Nanobody designs against a leucine-rich repeat protein from Slackia heliotrinireducens

The starting design is a 125-residue nanobody that rests its CDR2 and CDR3 loops against the helices of this bacterial protein. Every structure and binding effect described here is computed, not measured.

Target sequence: MAPDRKPDIASADPQERELAARDDSLSADALRKASFDADADVRCTVANNPNTPIDALERLARDEDPDVREDAALRSELSARTLTELAADNHYSVRCAVAQNPNTPPEALRLLCDDEDPYVRLYVASHENTPIDVLKRLALSFDAHVRRTAEATLDTVLRAE

Starting nanobody: QVQLQESGGGLVQPGGSLRLSCAASGFTGPIYAMGWFRQAPGKEREFVAASFKLLGITNYADSVKGRFTISTDNAKNTVYLQMNSLNSGDTAVYYCAASNNPIISFYRKNRYEYWGQGTQVTVSS

Predicted starting complex, target first:
Amino acid sequence: MAPDRKPDIASADPQERELAARDDSLSADALRKASFDADADVRCTVANNPNTPIDALERLARDEDPDVREDAALRSELSARTLTELAADNHYSVRCAVAQNPNTPPEALRLLCDDEDPYVRLYVASHENTPIDVLKRLALSFDAHVRRTAEATLDTVLRAE
Amino acid sequence: QVQLQESGGGLVQPGGSLRLSCAASGFTGPIYAMGWFRQAPGKEREFVAASFKLLGITNYADSVKGRFTISTDNAKNTVYLQMNSLNSGDTAVYYCAASNNPIISFYRKNRYEYWGQGTQVTVSS
């Protein structure tokens, strides 16, 4: 029987490369190289790796694959400028990730509060950086989940005052 | 141990119906989402339907909208999939999936940490 061996980041098998990309001991240079991998699942794994350098994360936020952009958009290391750009992304899951990122600036949340997707609006309604006037608007939403979430967030923010 | 156990699969005629269930056990924290994926021979596992408990929202793959209904019994940590108007394109192994992560793209399999062993659904000619 074969002994356990470490997955190889240079393997011809994309599933093996994906598994290897999870290794939190990979160097920044290895992660930069893997951020250009042909396989989107590998690039997603790189976007989730805690050691991935900021320049690679910023590039992955502009990836052709929306799943890759979504994973990058969840990273707290992403710049406010990039998060604001991603707030206009054409894929709802990327906009949802922006609405969930703890560092998303208030101006990006203003762009997202009228989003066509109810999940996006719901996450804006729960975000700590969402401006109070936006929360008040969301508390008038037709969607009961958005309304109740915005009311709860308002209560929290106003008590902290 | 966390376990997801599917049941209700089987053989059905075109146009027929099946109801799948999936019971979750062994979780010590909250379950934020439960859903269904399916995998036909030679194909990748694909999204079918999900229920996001925190938000009270359901989502469906376009290919099953109007024919399939996901529902939950939160007291039992159980999710159901009512499948109506079945056709040959629905033949697959159906997998239950669950996530204890509040951040979710419902259609992405890598967002679900826990998986059942699958139940076969076969739509005969």

Numbering runs sequentially along each chain and follows no antibody scheme. In CDR2, Phe52 packs against target Tyr123, Leu55 against Tyr119 and Leu122, and Ile57 against Tyr119. CDR3 faces an acidic patch formed by target Asp67, Glu70 and Asp71. Arg108 makes salt bridges across the patch, Arg111 pairs with Glu70 and Asp71, and Ser105 hydrogen-bonds to Glu70. Tyr107 hydrogen-bonds to Asp67 and leans on target His91 and Tyr92. Each design modifies the incumbent, the best design so far.

The p.Tyr107His + p.Asn110Leu design is predicted to bind less tightly than the incumbent. It has no reliable pose, so its new contacts are unknown. The shorter histidine may not reach target Asp67 as tyrosine does, but binder Asn110, which only grazes Asp71, changes too.

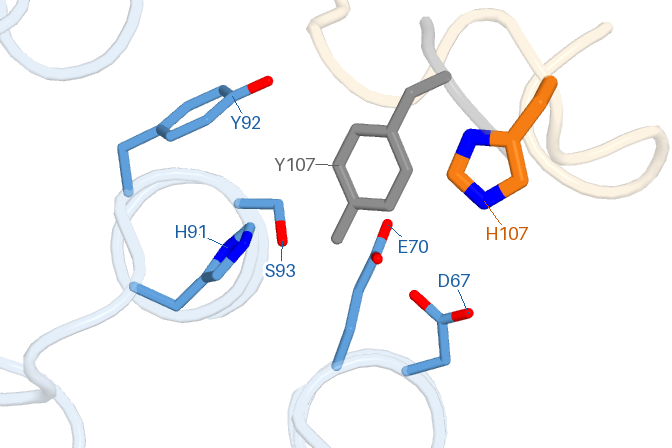
Position 107 in p.Tyr107His beside target Asp67, His91 and Tyr92, with the old side chain gray, the new one orange and target residues blue. Throughout, dashed lines are the polar contacts of just the one model drawn; some don't hold up in repeat predictions, and the text doesn't count them.

With p.Phe106Met + p.Arg111Leu, the binder is a weaker predicted hit and cannot be placed with confidence. Binder Phe106 only brushes target Tyr92, whereas Arg111 pairs with Glu70 and Asp71. Leucine offers those carboxylates no polar partner, a plausible cost that cannot be separated from the methionine's effect.

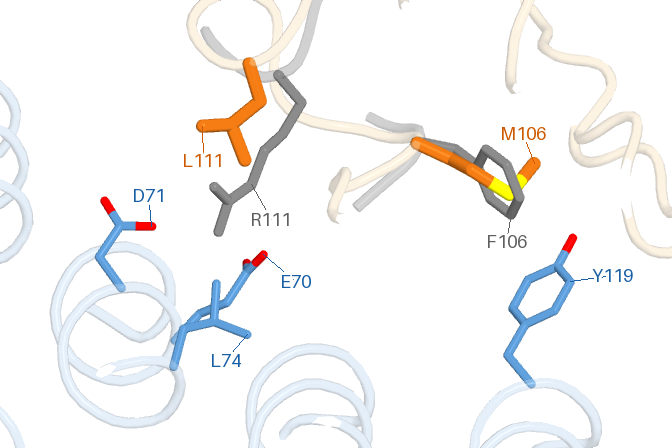
The p.Phe106Met + p.Arg111Leu changes laid onto the earlier pose, near target Glu70, Asp71 and Leu74.

The p.Gly56Ser + p.Arg108His design, set against the incumbent, is modelled as a weaker binder. Its pose is uncertain. Binder Gly56 has no lasting target contact, while Arg108 spans the acidic patch and hydrogen-bonds to the Asp67 backbone. A short, mostly neutral histidine probably cannot do that job, though losing glycine could also strain CDR2.

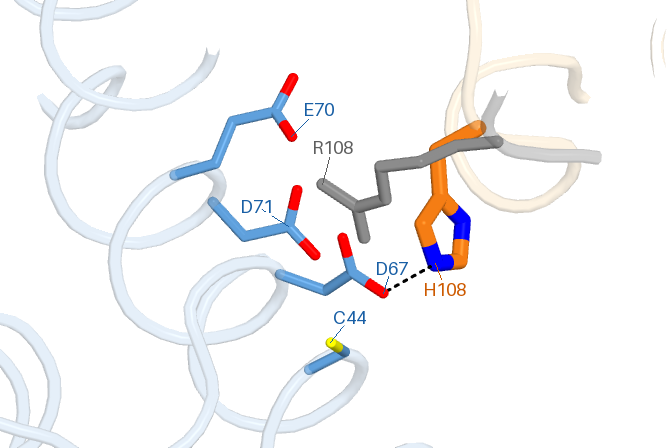
The p.Arg108His change beside target Asp67, Glu70 and Asp71.

For p.Tyr107Phe, the prediction is a loss of affinity. No dependable pose emerges. Only the hydroxyl is removed, which suggests that the hydrogen bond to target Asp67 matters and that a ring against His91 and Tyr92 is not enough.

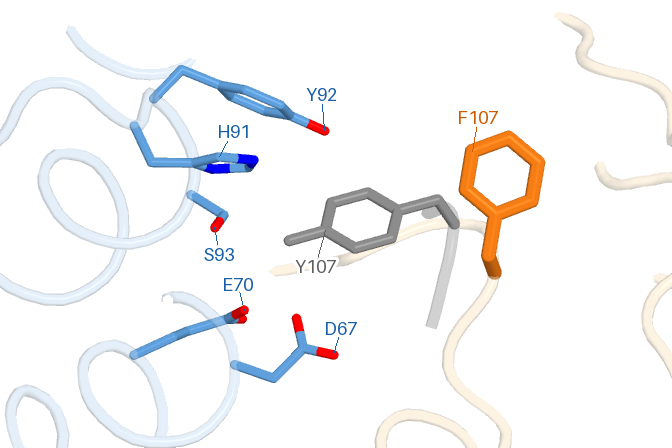
The p.Tyr107Phe change beside target Asp67, His91 and Tyr92.

Modelling indicates that p.Ser105Arg weakens the interface. The binder finds no settled placement. Arginine would complement target Glu70 in charge, but it may be too bulky for the space from which serine hydrogen-bonds to that residue.

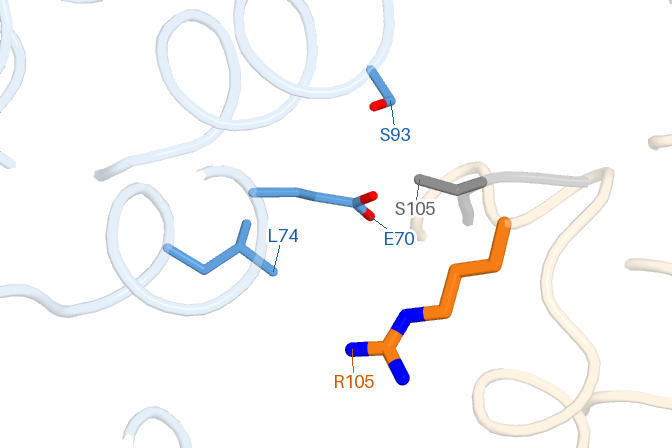
The p.Ser105Arg change laid onto the earlier pose, near target Glu70, Leu74 and Ser93.

Swap in p.Phe106Met + p.Arg111Asn and the expected binding is weaker. The pose is again unresolved. Asparagine is polar but cannot reproduce the salt bridges from binder Arg111 to target Glu70 and Asp71. Both designs carrying Met106 fare worse, however, so the methionine could equally be responsible.

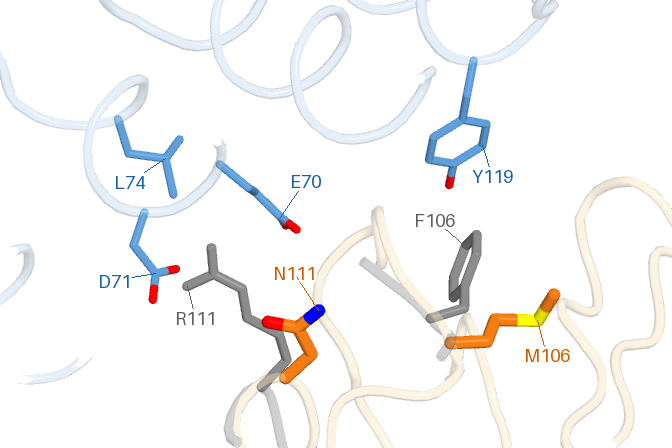
The p.Phe106Met + p.Arg111Asn changes near target Glu70, Asp71 and Leu74.

The p.Ile57Leu + p.Arg111Gln design is predicted to bind far more tightly and becomes the incumbent. Binder Leu57 keeps the contact with target Tyr119 and adds Tyr123. Gln111 gives up the salt bridges and hydrogen-bonds to target Asn48, so a positive charge is evidently dispensable there.

Nearby contacts shift as well. Binder Tyr107 leaves Tyr92 and now hydrogen-bonds to Glu70, and Arg108 loses its bond to the Asp67 backbone. The binder seems to have reseated, and neither change can be credited alone.

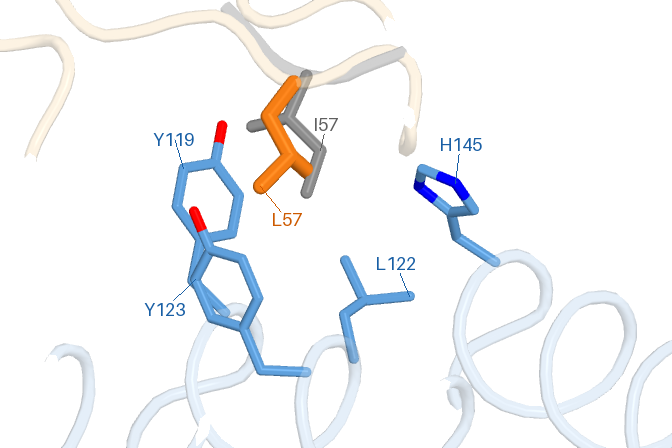
The p.Ile57Leu change with the old binder laid onto the new pose, beside target Tyr119, Leu122 and Tyr123.

On this background, p.Tyr107His + p.Asn110Leu gives a comparable predicted hit, and the incumbent stays. Binder His107 keeps the hydrogen bond to target Glu70 without tyrosine's packing on Glu70 and Ser93. Position 110 trades a hydrogen bond to Asp71 for packing on Cys44.

Elsewhere, binder Asn59, Ser105 and Gln111 gain packing against Tyr119, Glu70 and Leu74 respectively, while Arg108 loses its salt bridge to Glu70. These gains and losses may cancel. The same pair fares worse on the starting design, so context matters.

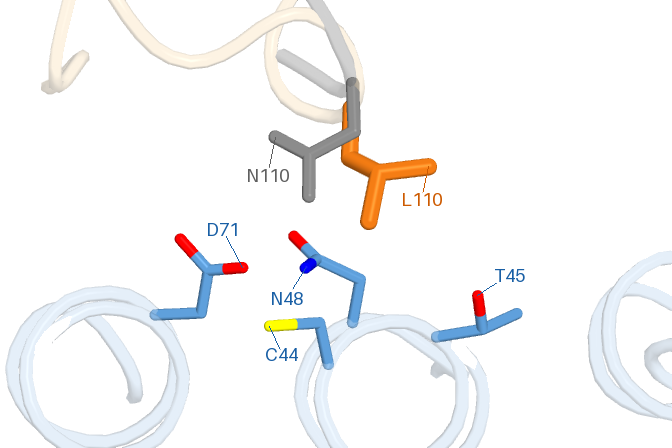
The p.Asn110Leu change beside target Cys44, Asn48 and Asp71.

The p.Tyr107Phe design, set against the new incumbent, is modelled as a far weaker binder. The ring still touches target Ser93, but its hydrogen bond and packing with Glu70 are gone. On both backgrounds, position 107 appears to need a donor for a target carboxylate.

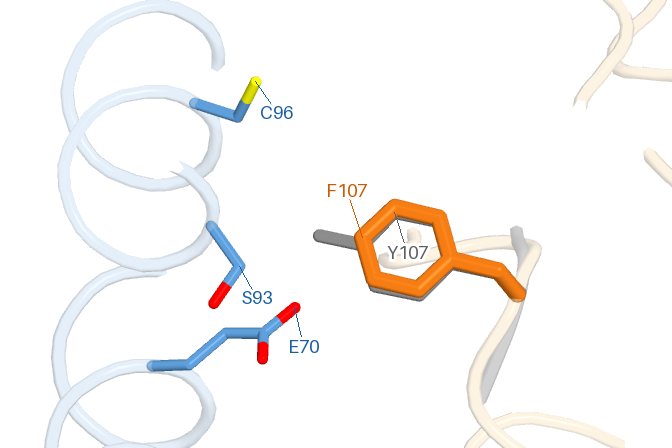
The p.Tyr107Phe change beside target Glu70, Ser93 and Cys96.

For p.Lys53Arg + p.Asn110Leu, the prediction is a large loss of affinity. There is no trustworthy pose. Binder Lys53 has no persistent target contact, and leucine cannot keep the hydrogen bond from Asn110 to Asp71. Since Leu110 is tolerated alongside His107, the contacts do not explain a loss this large.

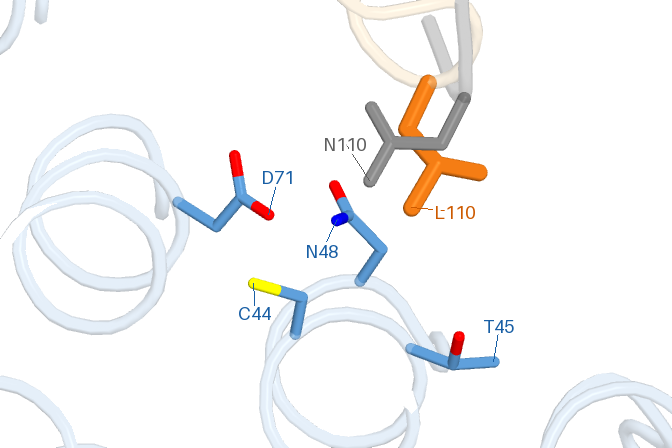
The p.Asn110Leu change near target Cys44, Thr45 and Asp71.

Modelling indicates that p.Leu55Arg + p.Ile104Gly greatly weakens the interface. The binder's placement becomes uncertain. In the incumbent, Leu55 packs on target Leu122 and Tyr123 and its backbone hydrogen-bonds to His145, while the Ile104 backbone bonds to Gln100. Arginine may put a charge against a hydrophobic surface, and glycine may loosen CDR3. Either could account for the result.

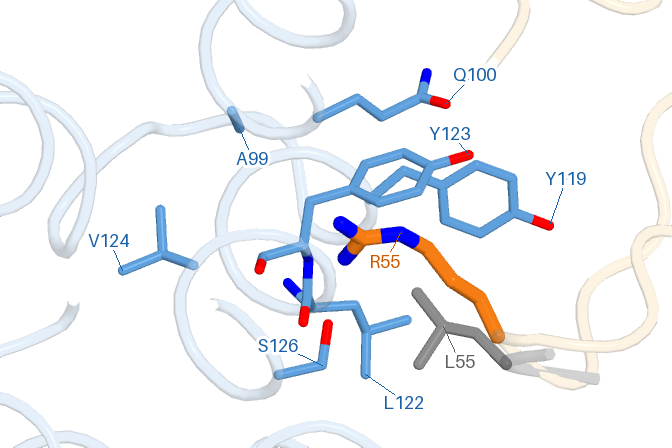
The p.Leu55Arg change laid onto the earlier pose, near target Leu122, Tyr123 and Ser126.

Swap in p.Leu55Ile + p.Thr58Ser and the expected binding is far weaker. These conservative changes leave no convincing pose. Isoleucine branches closer to the backbone and may fit target Leu122 and Tyr123 poorly. Serine lacks a methyl group that may steady binder Thr58, whose backbone hydrogen-bonds to Tyr119. The two effects cannot be separated.

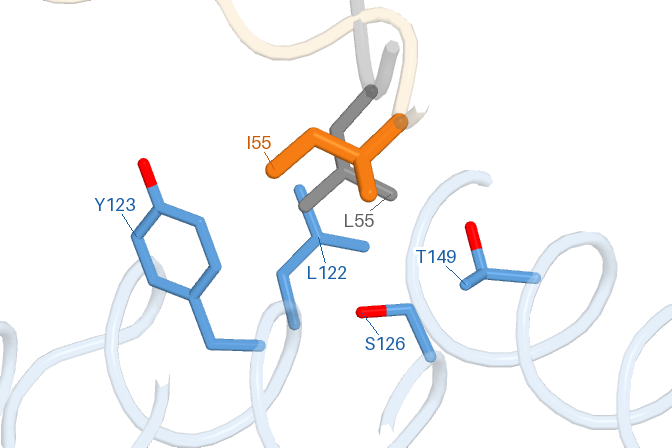
The p.Leu55Ile change beside target Leu122, Tyr123 and Ser126.

The p.Tyr107His design is predicted to bind more tightly and becomes the incumbent. Histidine keeps the hydrogen bond to target Glu70 but sheds tyrosine's packing, and binder Ser105 now packs against Glu70. With Glu70 as its partner, a compact donor seems to suit position 107 better than a large ring.

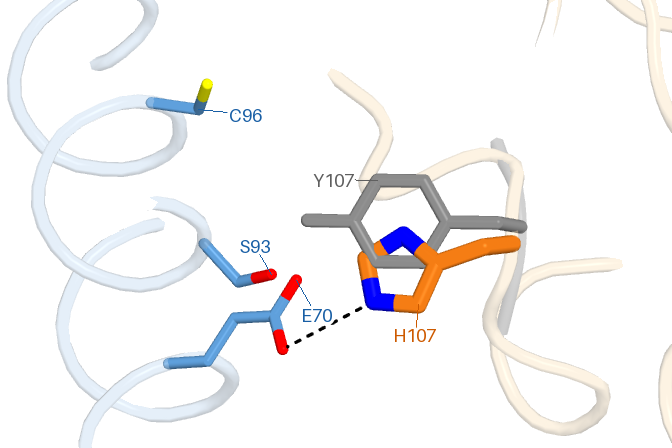
The p.Tyr107His change beside target Glu70, Ser93 and Cys96.

With p.Phe52Gln + p.Asn110Leu, the binder is a stronger predicted hit, and both changes are carried forward. Binder Gln52 only skims target Tyr123, where phenylalanine packed, and Leu110 again exchanges the Asp71 hydrogen bond for packing on Cys44. The earlier His107 and Leu110 design that only reached parity differs from this one solely by keeping Phe52. That points to Gln52 as helpful in this setting, though its contacts do not show why.

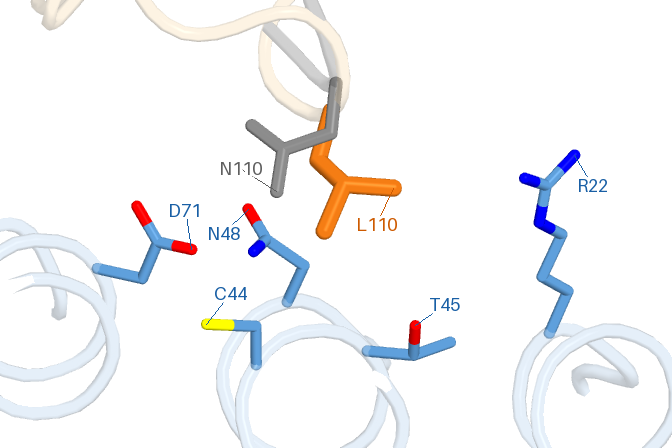
The p.Asn110Leu change beside target Arg22, Cys44 and Asp71.

The p.Thr58Gly design, set against the incumbent, is modelled as a far weaker binder. The backbone hydrogen bond from position 58 to target Tyr119 survives. However, binder Leu55 loses its backbone bond to His145, and Leu57 moves off Tyr123 onto His145. Threonine's side chain therefore probably helps hold CDR2 in shape.

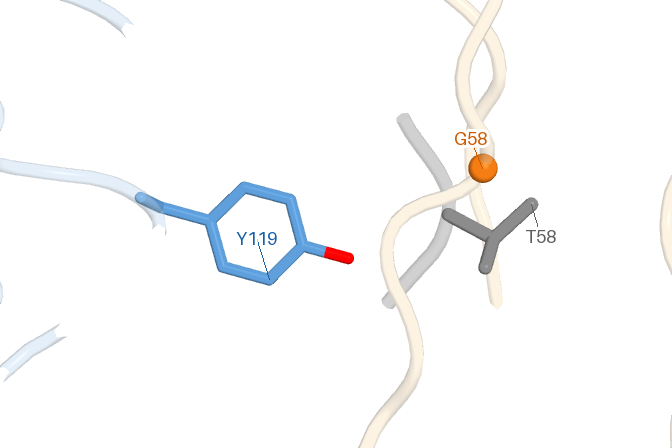
The p.Thr58Gly change beside target Tyr119.

The best design overall carries p.Phe52Gln + p.Ile57Leu + p.Tyr107His + p.Asn110Leu + p.Arg111Gln. It is predicted to bind far better than the starting design, and its interface is modelled with confidence.

Its sequence: QVQLQESGGGLVQPGGSLRLSCAASGFTGPIYAMGWFRQAPGKEREFVAASQKLLGLTNYADSVKGRFTISTDNAKNTVYLQMNSLNSGDTAVYYCAASNNPIISFHRKLQYEYWGQGTQVTVSS

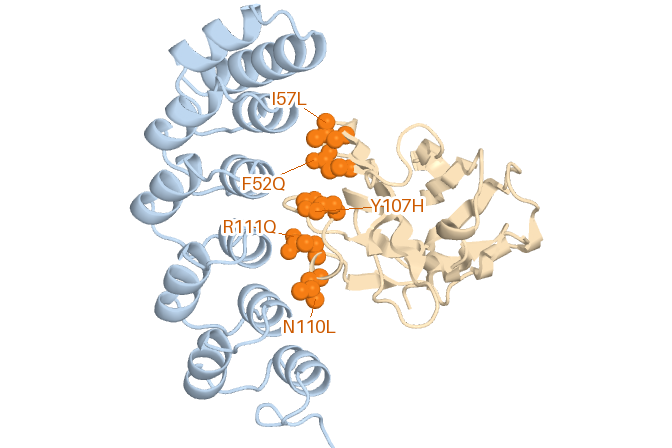
The whole final complex, with the target pale blue, the binder pale orange and side chains that differ from the start as orange spheres.

The predictions favor a binder that holds both the hydrophobic and the acidic parts of this surface. In CDR2, they favor leucines at 55 and 57 against target Tyr119, Leu122 and Tyr123, threonine at 58, and backbone hydrogen bonds to Tyr119 and His145. Position 52 need not be aromatic. In CDR3, they favor a small serine at 105 and a histidine donor at 107 for target Glu70, with Arg108 bridging Asp67 and Asp71. Glutamine at 111 reaches target Asn48, and leucine at 110 is accommodated against Cys44 on some backgrounds. Binder Ile103 packs on Gln100 and Pro102, and the Ile104 backbone bonds to Gln100.

The clearest changes to avoid, each modelled alone, are phenylalanine at 107, arginine at 105 and glycine at 58. Evidence against replacing Leu55 or Arg108 comes only from paired changes. Binder framework Glu44 sits near target Asp41, a possible charge repulsion that remains untested.